# Side chains at the interface of a minibinder and a TPR-like protein

The target was a TPR-like protein from Mucorales fungi, possibly a single domain of a larger chain. Its site was a mostly helical surface where leucine, tyrosine and histidine side chains lay alongside positively charged arginines and lysines.

Target sequence: MDPEAAYKKGVECREAGNEAFKKGDYPAALSNYYHALLHLRTVGGHHPPNDLKERSNDQLVRIYNNMAAVLAKQEKWNRVLDNATKAREIDENNLKSKFRQGQAHGRMGNVDKAKELLNEVLAKDPKDAAVKQELALIQQKDKKGQEQVKNAYWGMFDREKK

Starting binder, 78 residues: GGGGSDDDLEEKLEQVMKDIDQVLDNFDDIKKMIEDNYEDTKKDGDDSDEIKKMYEDLMDLANKLFKENVDSLKDLLN

The predicted pose of the binder on its target:
Amino acid sequence: MDPEAAYKKGVECREAGNEAFKKGDYPAALSNYYHALLHLRTVGGHHPPNDLKERSNDQLVRIYNNMAAVLAKQEKWNRVLDNATKAREIDENNLKSKFRQGQAHGRMGNVDKAKELLNEVLAKDPKDAAVKQELALIQQKDKKGQEQVKNAYWGMFDREKK
Amino acid sequence: GGGGSDDDLEEKLEQVMKDIDQVLDNFDDIKKMIEDNYEDTKKDGDDSDEIKKMYEDLMDLANKLFKENVDSLKDLLN
């Protein structure tokens, strides 16, 4: 098989997925991204040339991140986390993937893990508005929960005064 | 062949077996993700014959590419 042809087909499928994503056709976007994954995992067989391996890994990271973005639009947070984790298995320091892990954890209620990941992203990119917005959402949710507990206790204490 | 000893051949066999295991894991993972995505697409109301065929074609391609990858790895020992 021609490894460059497999690579090109994978990139074409990723681009088709991107176009479907822009149109809001999330099922078609994900389907095209899975086609891209299949072709890119065949690039160079078991031992591709180093340049092709690096280019394919870059594409795989992009695809997993784009799938996470589509799934985030659908609010499928466990699938967002799965895809972002797969991206980080290839590129551990990828900030977009780390953001998606933090976002997914935060939306699933894993507040401490979410803050850890999102603050690591913010430390590397202090101007990232999306990270700041996610941290603000986590803080708002955490604060509202604490107020509800406090109000319940204070209401009980008020009844006990007299 | 090519200037290897018996120790070199044994080391190459171990690496090919590890590569096959990695290919198995990778394609199992992708196939599971394809299946989960199809189930999610159905839950969202996109359950047309065209969508179903698209996922069937994906799965057929996955199985074909998996076999080609494993066969290619086995050929290194022959």
């Amino acid at each position: 098989m021609d490894p460059e042809a497999a690579y090109k087909k994978g990139v074409e499928c990723r681009e088709a997925g991107n176009e479907a994503f822009k149109k809001g056709d999330y099922p078609a976007a994900l389907s095209n991204y899975y086609h891209a994954l299949l072709h890119l995992r065949t690039v160079g067989g078991h031992h591709p040339p180093n340049d092709l391996k690096e280019r394919s890994n870059d594409q795989l990271v992009r695809i997993y991140n784009n799938m996470a973005a589509v799934l985030a639009k659908q609010e499928k947070w466990n699938r967002v986390l799965d895809n972002a984790t797969k991206a980080r298995e290839i590129d551990e320091n990828n900030l977009k993937s780390k953001f998606r892990q933090g976002q997914a954890h935060g939306r699933m209620g894993n507040v401490d893990k979410a803050k850890e990941l999102l603050n690591e992203v913010l430390a590397k990119d202090p101007k990232d508005a999306a990270v700041k917005q996610e941290l603000a959402l986590i803080q708002q949710k955490d604060k509202k929960g604490q107020e509800q507990v406090k109000n319940a206790y204070w209401g009980m204490f008020d009844r006990e005064k007299k | 062949g090519g200037g290897g000893s018996d120790d070199d051949l044994e080391e190459k066999l171990e690496q090919v077996m590890k590569d096959i295991d990695q290919v198995l894991d990778n394609f199992d993972d992708i196939k599971k993700m394809i299946e989960d995505n199809y189930e999610d697409t159905k839950k969202d109301g996109d359950d047309s014959d065209e969508i179903k065929k698209m996922y069937e074609d994906l799965m057929d391609l996955a199985n074909k590419l998996f076999k080609e990858n494993v066969d290619s790895l086995k050929d290194l020992l022959n």

At the start, the binder's first helix placed I30 against target L38 and R41, and M33, I34 and N37 against target Y34, while its D29 and D44 formed salt bridges with target K86 and K76, respectively. Its second helix laid L58, L61, A62 and L65 along target Y34, H35, L38 and T42.

Every structure and binding outcome here came from computation rather than experiment. Each step applied one or two substitutions to the running best, and they were carried forward only if predicted binding improved.

## Around target Y34 and H35

Step 1 was L58Y, in the second helix, which made a poorer predicted binder than the starting design. The leucine had rested against target Y34 and H35. Tyrosine kept H35, adding a backbone hydrogen bond there, but exchanged Y34 for target S31, while binder M33, M54 and A62 all lost packing. The larger ring probably disturbed the fit around it.

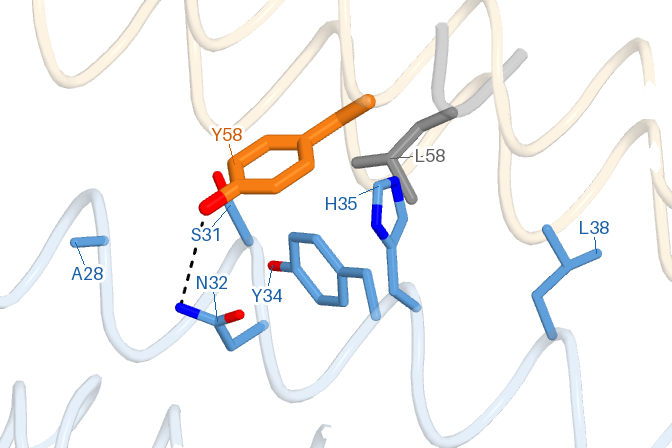
L58Y near target S31, Y34 and H35, with the old side chain in gray, the new one in orange and target residues in blue. Throughout, dashed lines are the polar contacts of just the one model drawn; a bond that most other predictions lack is treated as absent in the text.

Step 2 tested N37K, in the first helix, and the variant was predicted to bind far less strongly than the running best. Asparagine had sat against target Y34. The lysine variant could not be placed reliably on the target, so its contacts were unknown, though a long, positive side chain may have been unwelcome near so many basic residues.

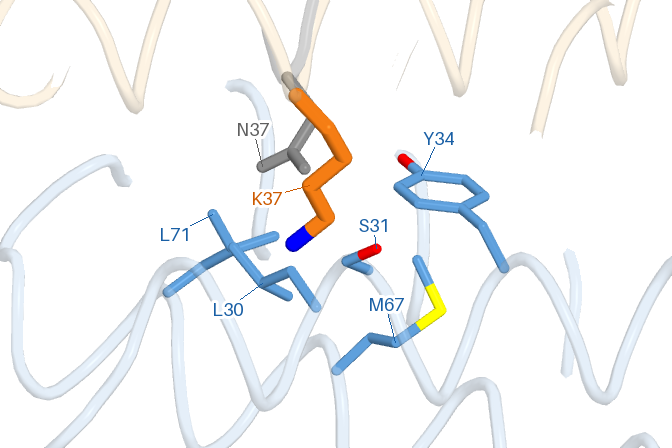
N37K laid onto the earlier design's pose, near target L30, Y34 and M67.

## Along target L38 to G45

In step 3, the calculations indicated that N69T, in the second helix, greatly favored complex formation. Asparagine had touched target T42, whereas threonine settled against target G45. Glycine leaves the backbone exposed, and a compact, branched side chain may have fitted that surface well. The gain came even though binder N26 lost its hydrogen bond to target R41 and binder L73 left target H46, so the contacts hardly explained its size. N69T was carried forward.

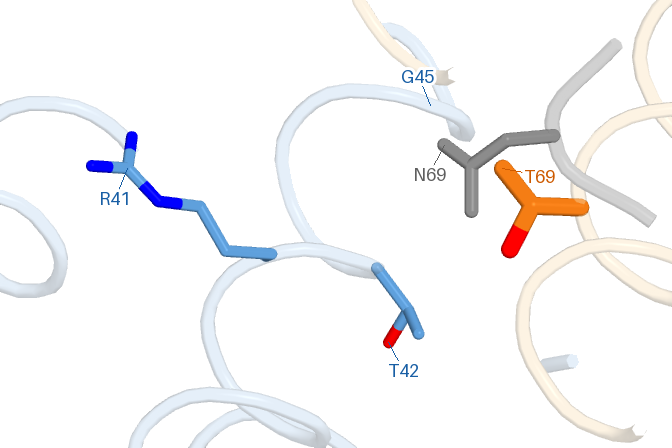
N69T beside target R41, T42 and G45.

Relative to the new running best, L65V in step 4 made a much poorer predicted binder. This second-helix leucine had spanned target L38, H39 and T42, which valine only grazed. Binder F27 and I30 also lost some packing, and new contacts from binder Q15 and D19 did not compensate. Valine was hydrophobic but apparently too short.

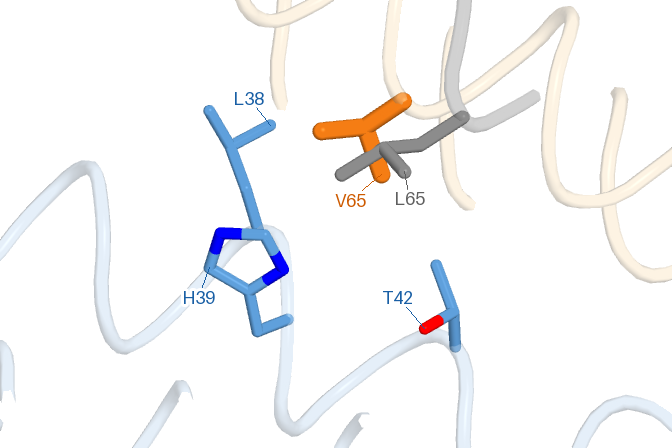
L65V facing target L38, H39 and T42.

Step 5 combined N26E in the first helix with E68D in the second, and the variant was expected to bind about as strongly as the running best. Glutamate kept the asparagine's packing against target R41 and added a salt bridge, while binder position 68 only brushed target M1 with either side chain. An exposed ion pair often does little more than repay the cost of shedding water, which may have been the case here.

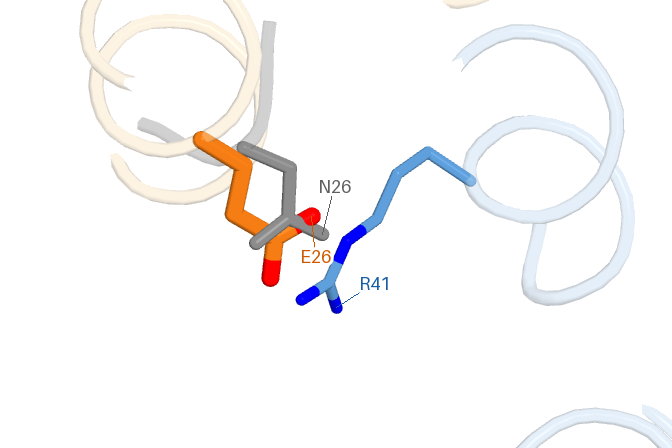
N26E next to target R41.

In step 6, I30L was calculated to be roughly neutral toward complex formation. Both isomers reached from the first helix to target L37, L38 and R41, suggesting that similar hydrophobic bulk served regardless of branching. Added contacts from binder Q15 to target H47 and from binder D40 to target R79 brought no clear benefit, and isoleucine stayed.

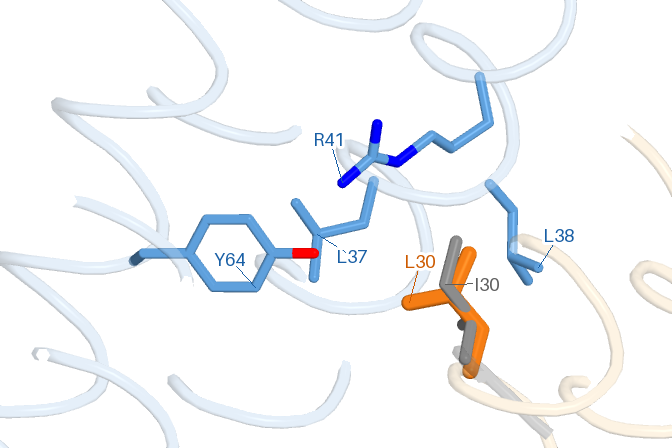
I30L among target L37, L38, R41 and Y64.

Step 7, L61Q, left the design a much poorer predicted binder than the running best. In the second helix, leucine had covered target H35, L38 and H39, but glutamine held only H35. Binder L58 also lost touch with target S31, although binder N26 regained its hydrogen bond to target R41. A polar amide was probably a poor cover for the target's exposed leucine.

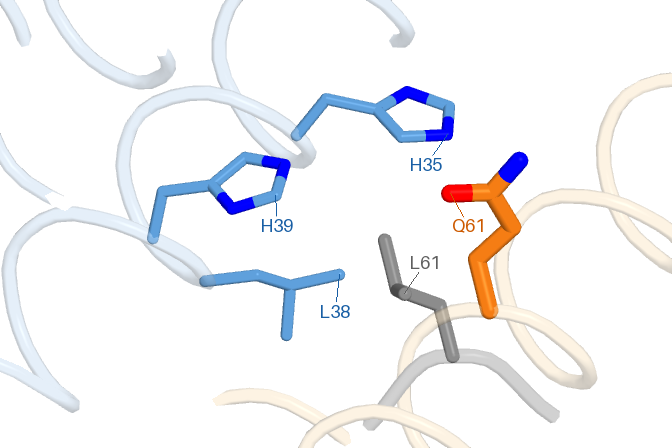
L61Q opposite target H35, L38 and H39.

Step 8 assessed T69S, and the variant was modelled as binding less strongly than the running best. Serine gave up the threonine's packing on target G45 and merely skimmed target T42 and H46, while binder I30 lost target L37. Since serine retains the hydroxyl but lacks the methyl group, threonine's advantage over both serine and asparagine plausibly came from that small nonpolar branch.

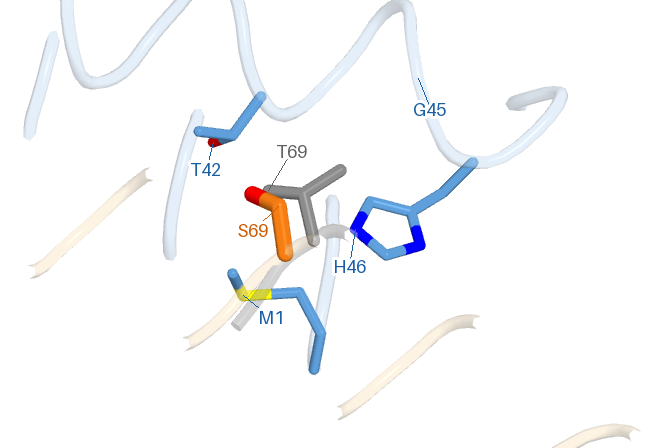
T69S near target T42, G45 and H46.

## The charged patch and the flanks of the site

Step 9 paired D40Y with L73N, which in the calculations strongly disfavored complex formation. In the first helix, tyrosine replaced the aspartate's salt bridge to target R79 with simple packing. In the second, asparagine hydrogen bonded to target H47 and the backbone of target G45, which leucine had scarcely reached. Binder M54 and L58 lost contacts too. Removing the charge pair was a plausible cause, but neither substitution was tested alone.

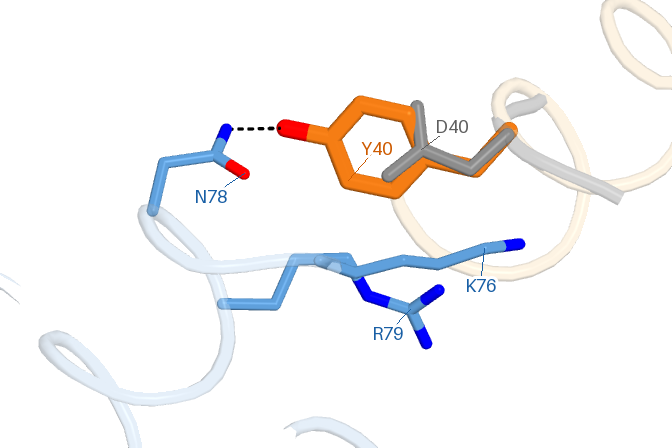
D40Y beside target K76, N78 and R79.

Relative to the running best, M33N and D36E in step 10 made a better predicted binder. Both lay in the first helix. Methionine had leaned on target Y34, Y64 and K86. Asparagine stayed against Y34, with a backbone hydrogen bond to it, and also hydrogen bonded to K86, so a small amide may have suited this partly polar surface.

At binder position 36, glutamate lost the aspartate's packing and salt bridge with target R79 and approached the like-charged target D82, which looked unfavorable. Elsewhere, binder Q15 gained packing on target H47. The credit could not be divided between the substitutions, and both were carried forward.

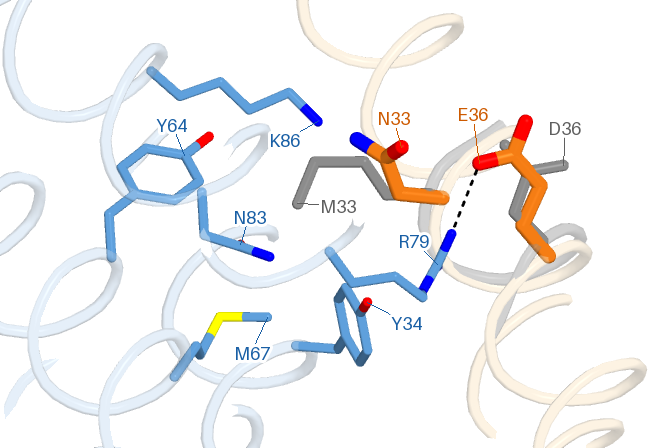
M33N and D36E with target Y34, Y64, R79, N83 and K86.

Step 11 tested D44N with S72D, and the variant was predicted to bind far less strongly than the running best. Binder D44, in the first helix, had formed a salt bridge with target K76, while binder S72, in the second, had made only glancing contact with target M1 and H46. No dependable model of the new complex emerged. Losing the salt bridge may have hurt, but so may the new charge at position 72.

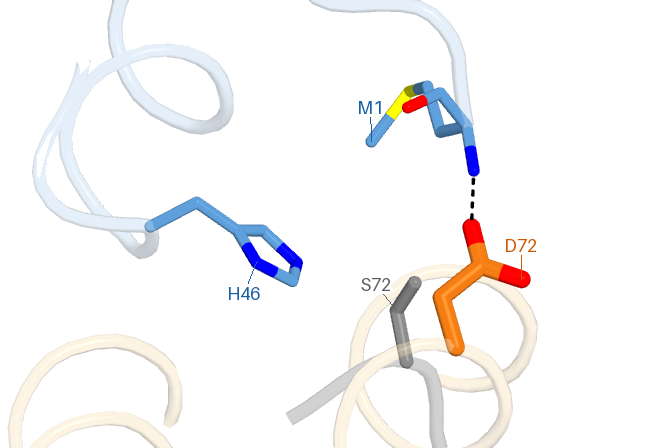
S72D near target M1 and H46.

## From target L38 out to H47 and S31

In step 12, the calculations indicated that L65N with E68V heavily disfavored complex formation. The leucine's hold on target L38, H39 and T42 vanished, as did the glutamate's faint touch on target M1, and neither new residue kept a consistent contact. The binder shifted, costing its Q15, N26 and F27 some packing. E68V may have contributed, but the result agreed with step 4 in suggesting that position 65 needed a nonpolar side chain with leucine's reach.

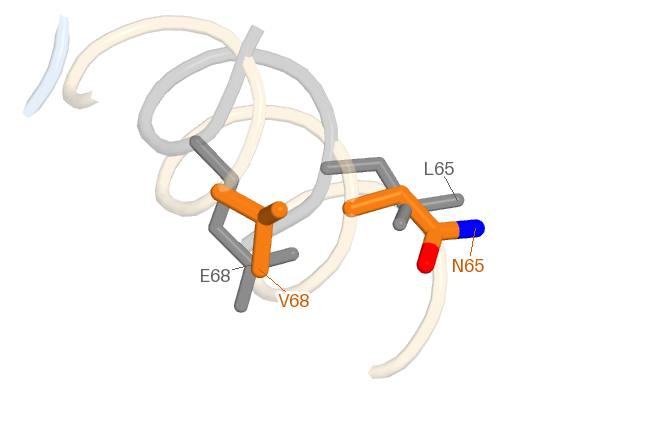
L65N and E68V, with the old binder laid onto the new pose and no target residue drawn.

Step 13, Q15K in the first helix, gave a predicted binder equivalent to the running best. Lysine lost the glutamine's hydrogen bond to target H47 but still lay against that residue, and binder T41 picked up target P27. The hydrogen bond to this target loop seemed to matter little, and glutamine stayed.

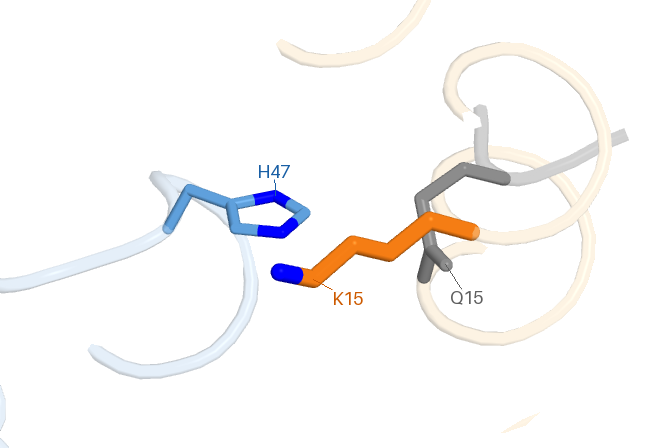
Q15K next to target H47.

Step 14 assessed A62V, in the second helix, and the variant was expected to bind much more weakly than the running best. Valine contacted target L38 just as alanine had. On the first helix, however, binder N26 and F27 came away from target R41, and binder I30 from target L37, despite new contacts elsewhere with target P27 and A28. The extra bulk probably acted as a wedge where alanine had let both helices sit close to the target.

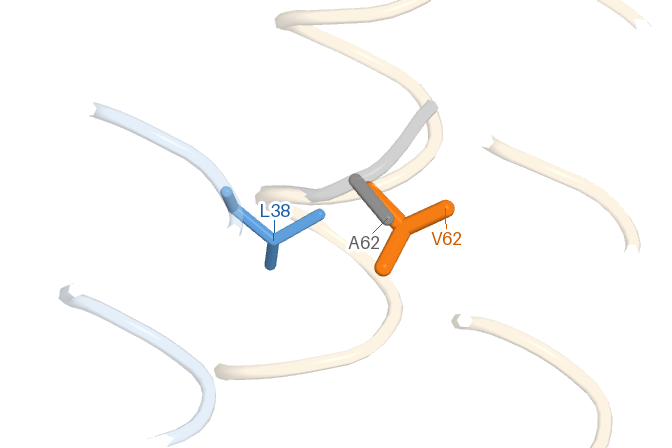
A62V facing target L38.

In step 15, M54E was calculated to favor complex formation. This second-helix methionine had rested on target P27 and S31. Glutamate left P27 but kept S31 and hydrogen bonded to it, a natural pairing of carboxylate and serine. Binder N33 also gained hydrogen bonds to target Y34 and N83, and binder D29 packed against target K86, while binder Q15 and L58 lost some packing. The benefit may have combined the local bond with better seating of the first helix. M54E was carried forward.

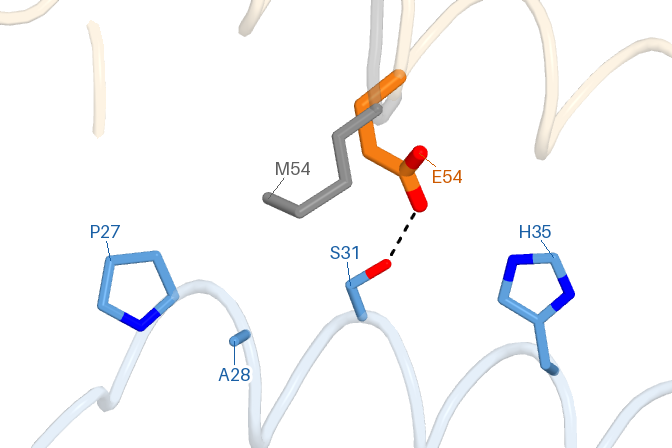
M54E among target P27, A28, S31 and H35.

## The rim at target H47 and R41

Relative to that running best, L76F in step 16 made an equivalent predicted binder. Near the end of the second helix, leucine and phenylalanine both lay against target H47, and binder S72 lost its contact with target M1. The aromatic ring apparently offered this loop histidine no more than leucine had, and it was not kept.

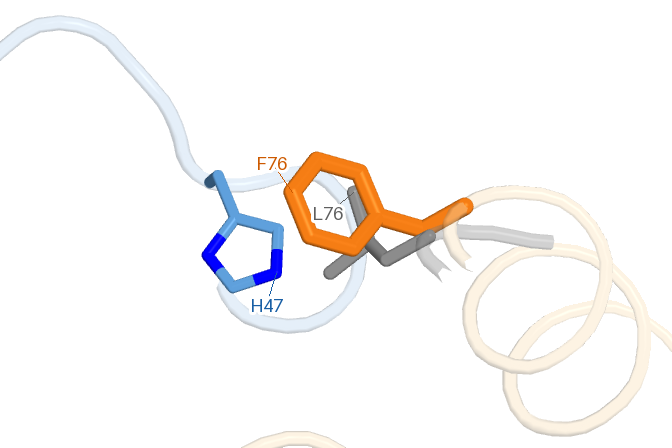
L76F beside target H47.

Step 17 combined N26W with L76Y, and the variant was modelled as binding about as strongly as the running best. Tryptophan extended the asparagine's contact with target R41 to target G44, whereas tyrosine loosened the leucine's contact with target H47. Binder S72 again left target M1. From this pair alone, two negligible effects could not be told apart from a gain cancelling a loss.

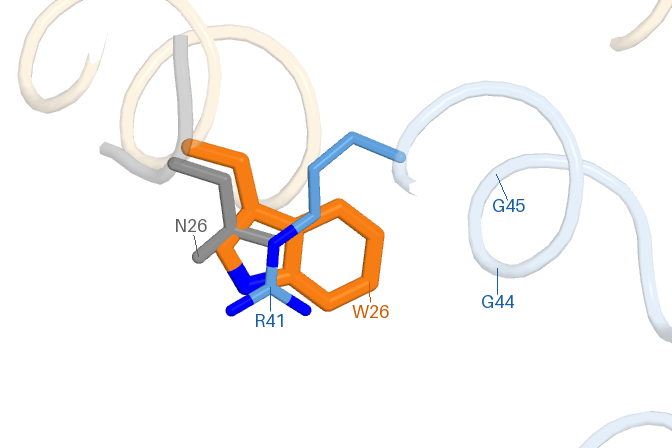
N26W, from the paired variant, near target R41, G44 and G45.

In step 18, the calculations indicated that N26W alone was about neutral toward complex formation. Tryptophan again covered target R41 and G44, and binder S72 again lost target M1. This argued against a hidden gain in the previous step and suggested that both positions were simply tolerant. Asparagine stayed.

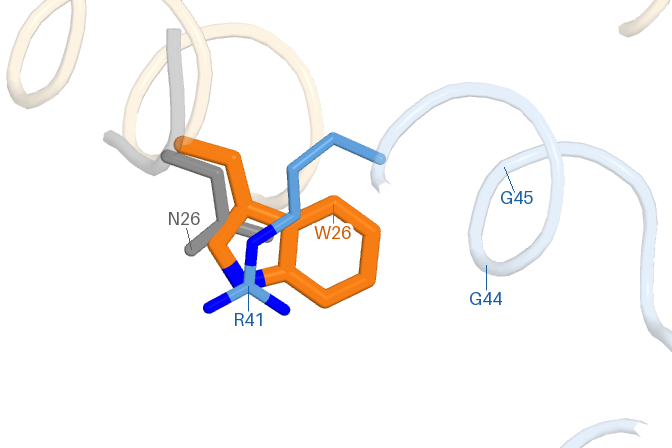
N26W as a single substitution, near target R41, G44 and G45.

Step 19, F27M in the first helix, made a poorer predicted binder than the running best. Phenylalanine had lain across target L38 and R41, but methionine found no lasting contact, and binder S72 lost target M1. Unlike its neighbor at position 26, this position seemed to benefit from a broad, rigid ring, which a flexible chain did not replace.

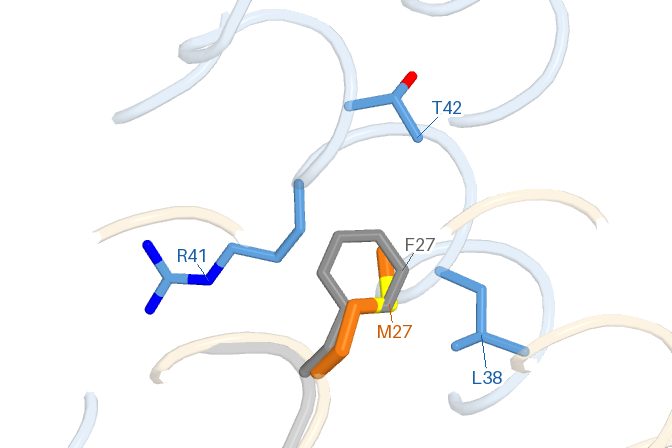
F27M opposite target L38, R41 and T42.

## The interface as a whole

The best design overall came from step 15 and carried M33N, D36E, M54E and N69T. It was predicted to bind far better than the start, and its interface was modelled with confidence.

Final sequence: GGGGSDDDLEEKLEQVMKDIDQVLDNFDDIKKNIEENYEDTKKDGDDSDEIKKEYEDLMDLANKLFKETVDSLKDLLN

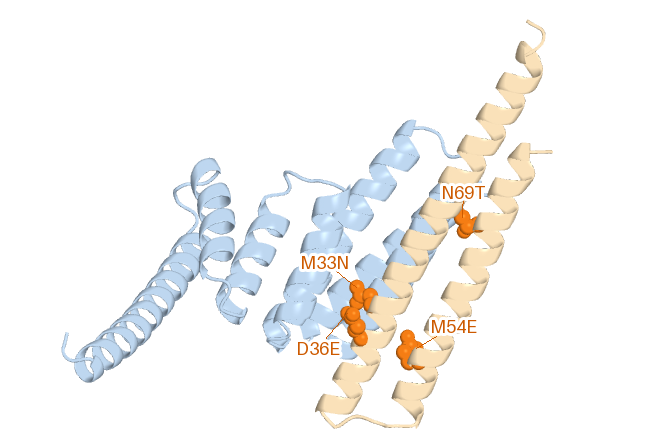
The whole final complex, with the target in pale blue, the binder in pale orange and side chains that differ from the start as orange spheres.

For this target, the predictions favored a closely fitted hydrophobic center over target Y34, H35 and L38, supplied by binder F27, I30, I34, L58, L61, A62 and L65. Shape appeared to matter as much as hydrophobicity. Leucine was preferred at binder positions 58, 61 and 65, a small alanine at 62 and an aromatic ring at 27, while 30 accepted either isoleucine or leucine. Threonine was the best residue tried at 69, although its contact with target G45 was not evident in the final model.

Around that center, the predictions favored polar and acidic binder residues: E54 at target S31, N37 at target Y34, and N33 at target Y34 and N83, tested only alongside E36. Binder D29, D40 and D44 paired with target K86, R79 and K76, respectively. Variants lacking D40 or D44 fared much worse, though each carried a second substitution.

The changes to avoid, by these predictions, were extra bulk at binder positions 58 and 62, a polar residue at 61, a shorter one at 65, methionine at 27 and lysine at 37. Binder positions 15, 26 and 76 tolerated the replacements tried, but neither added charge nor larger rings there improved predicted binding.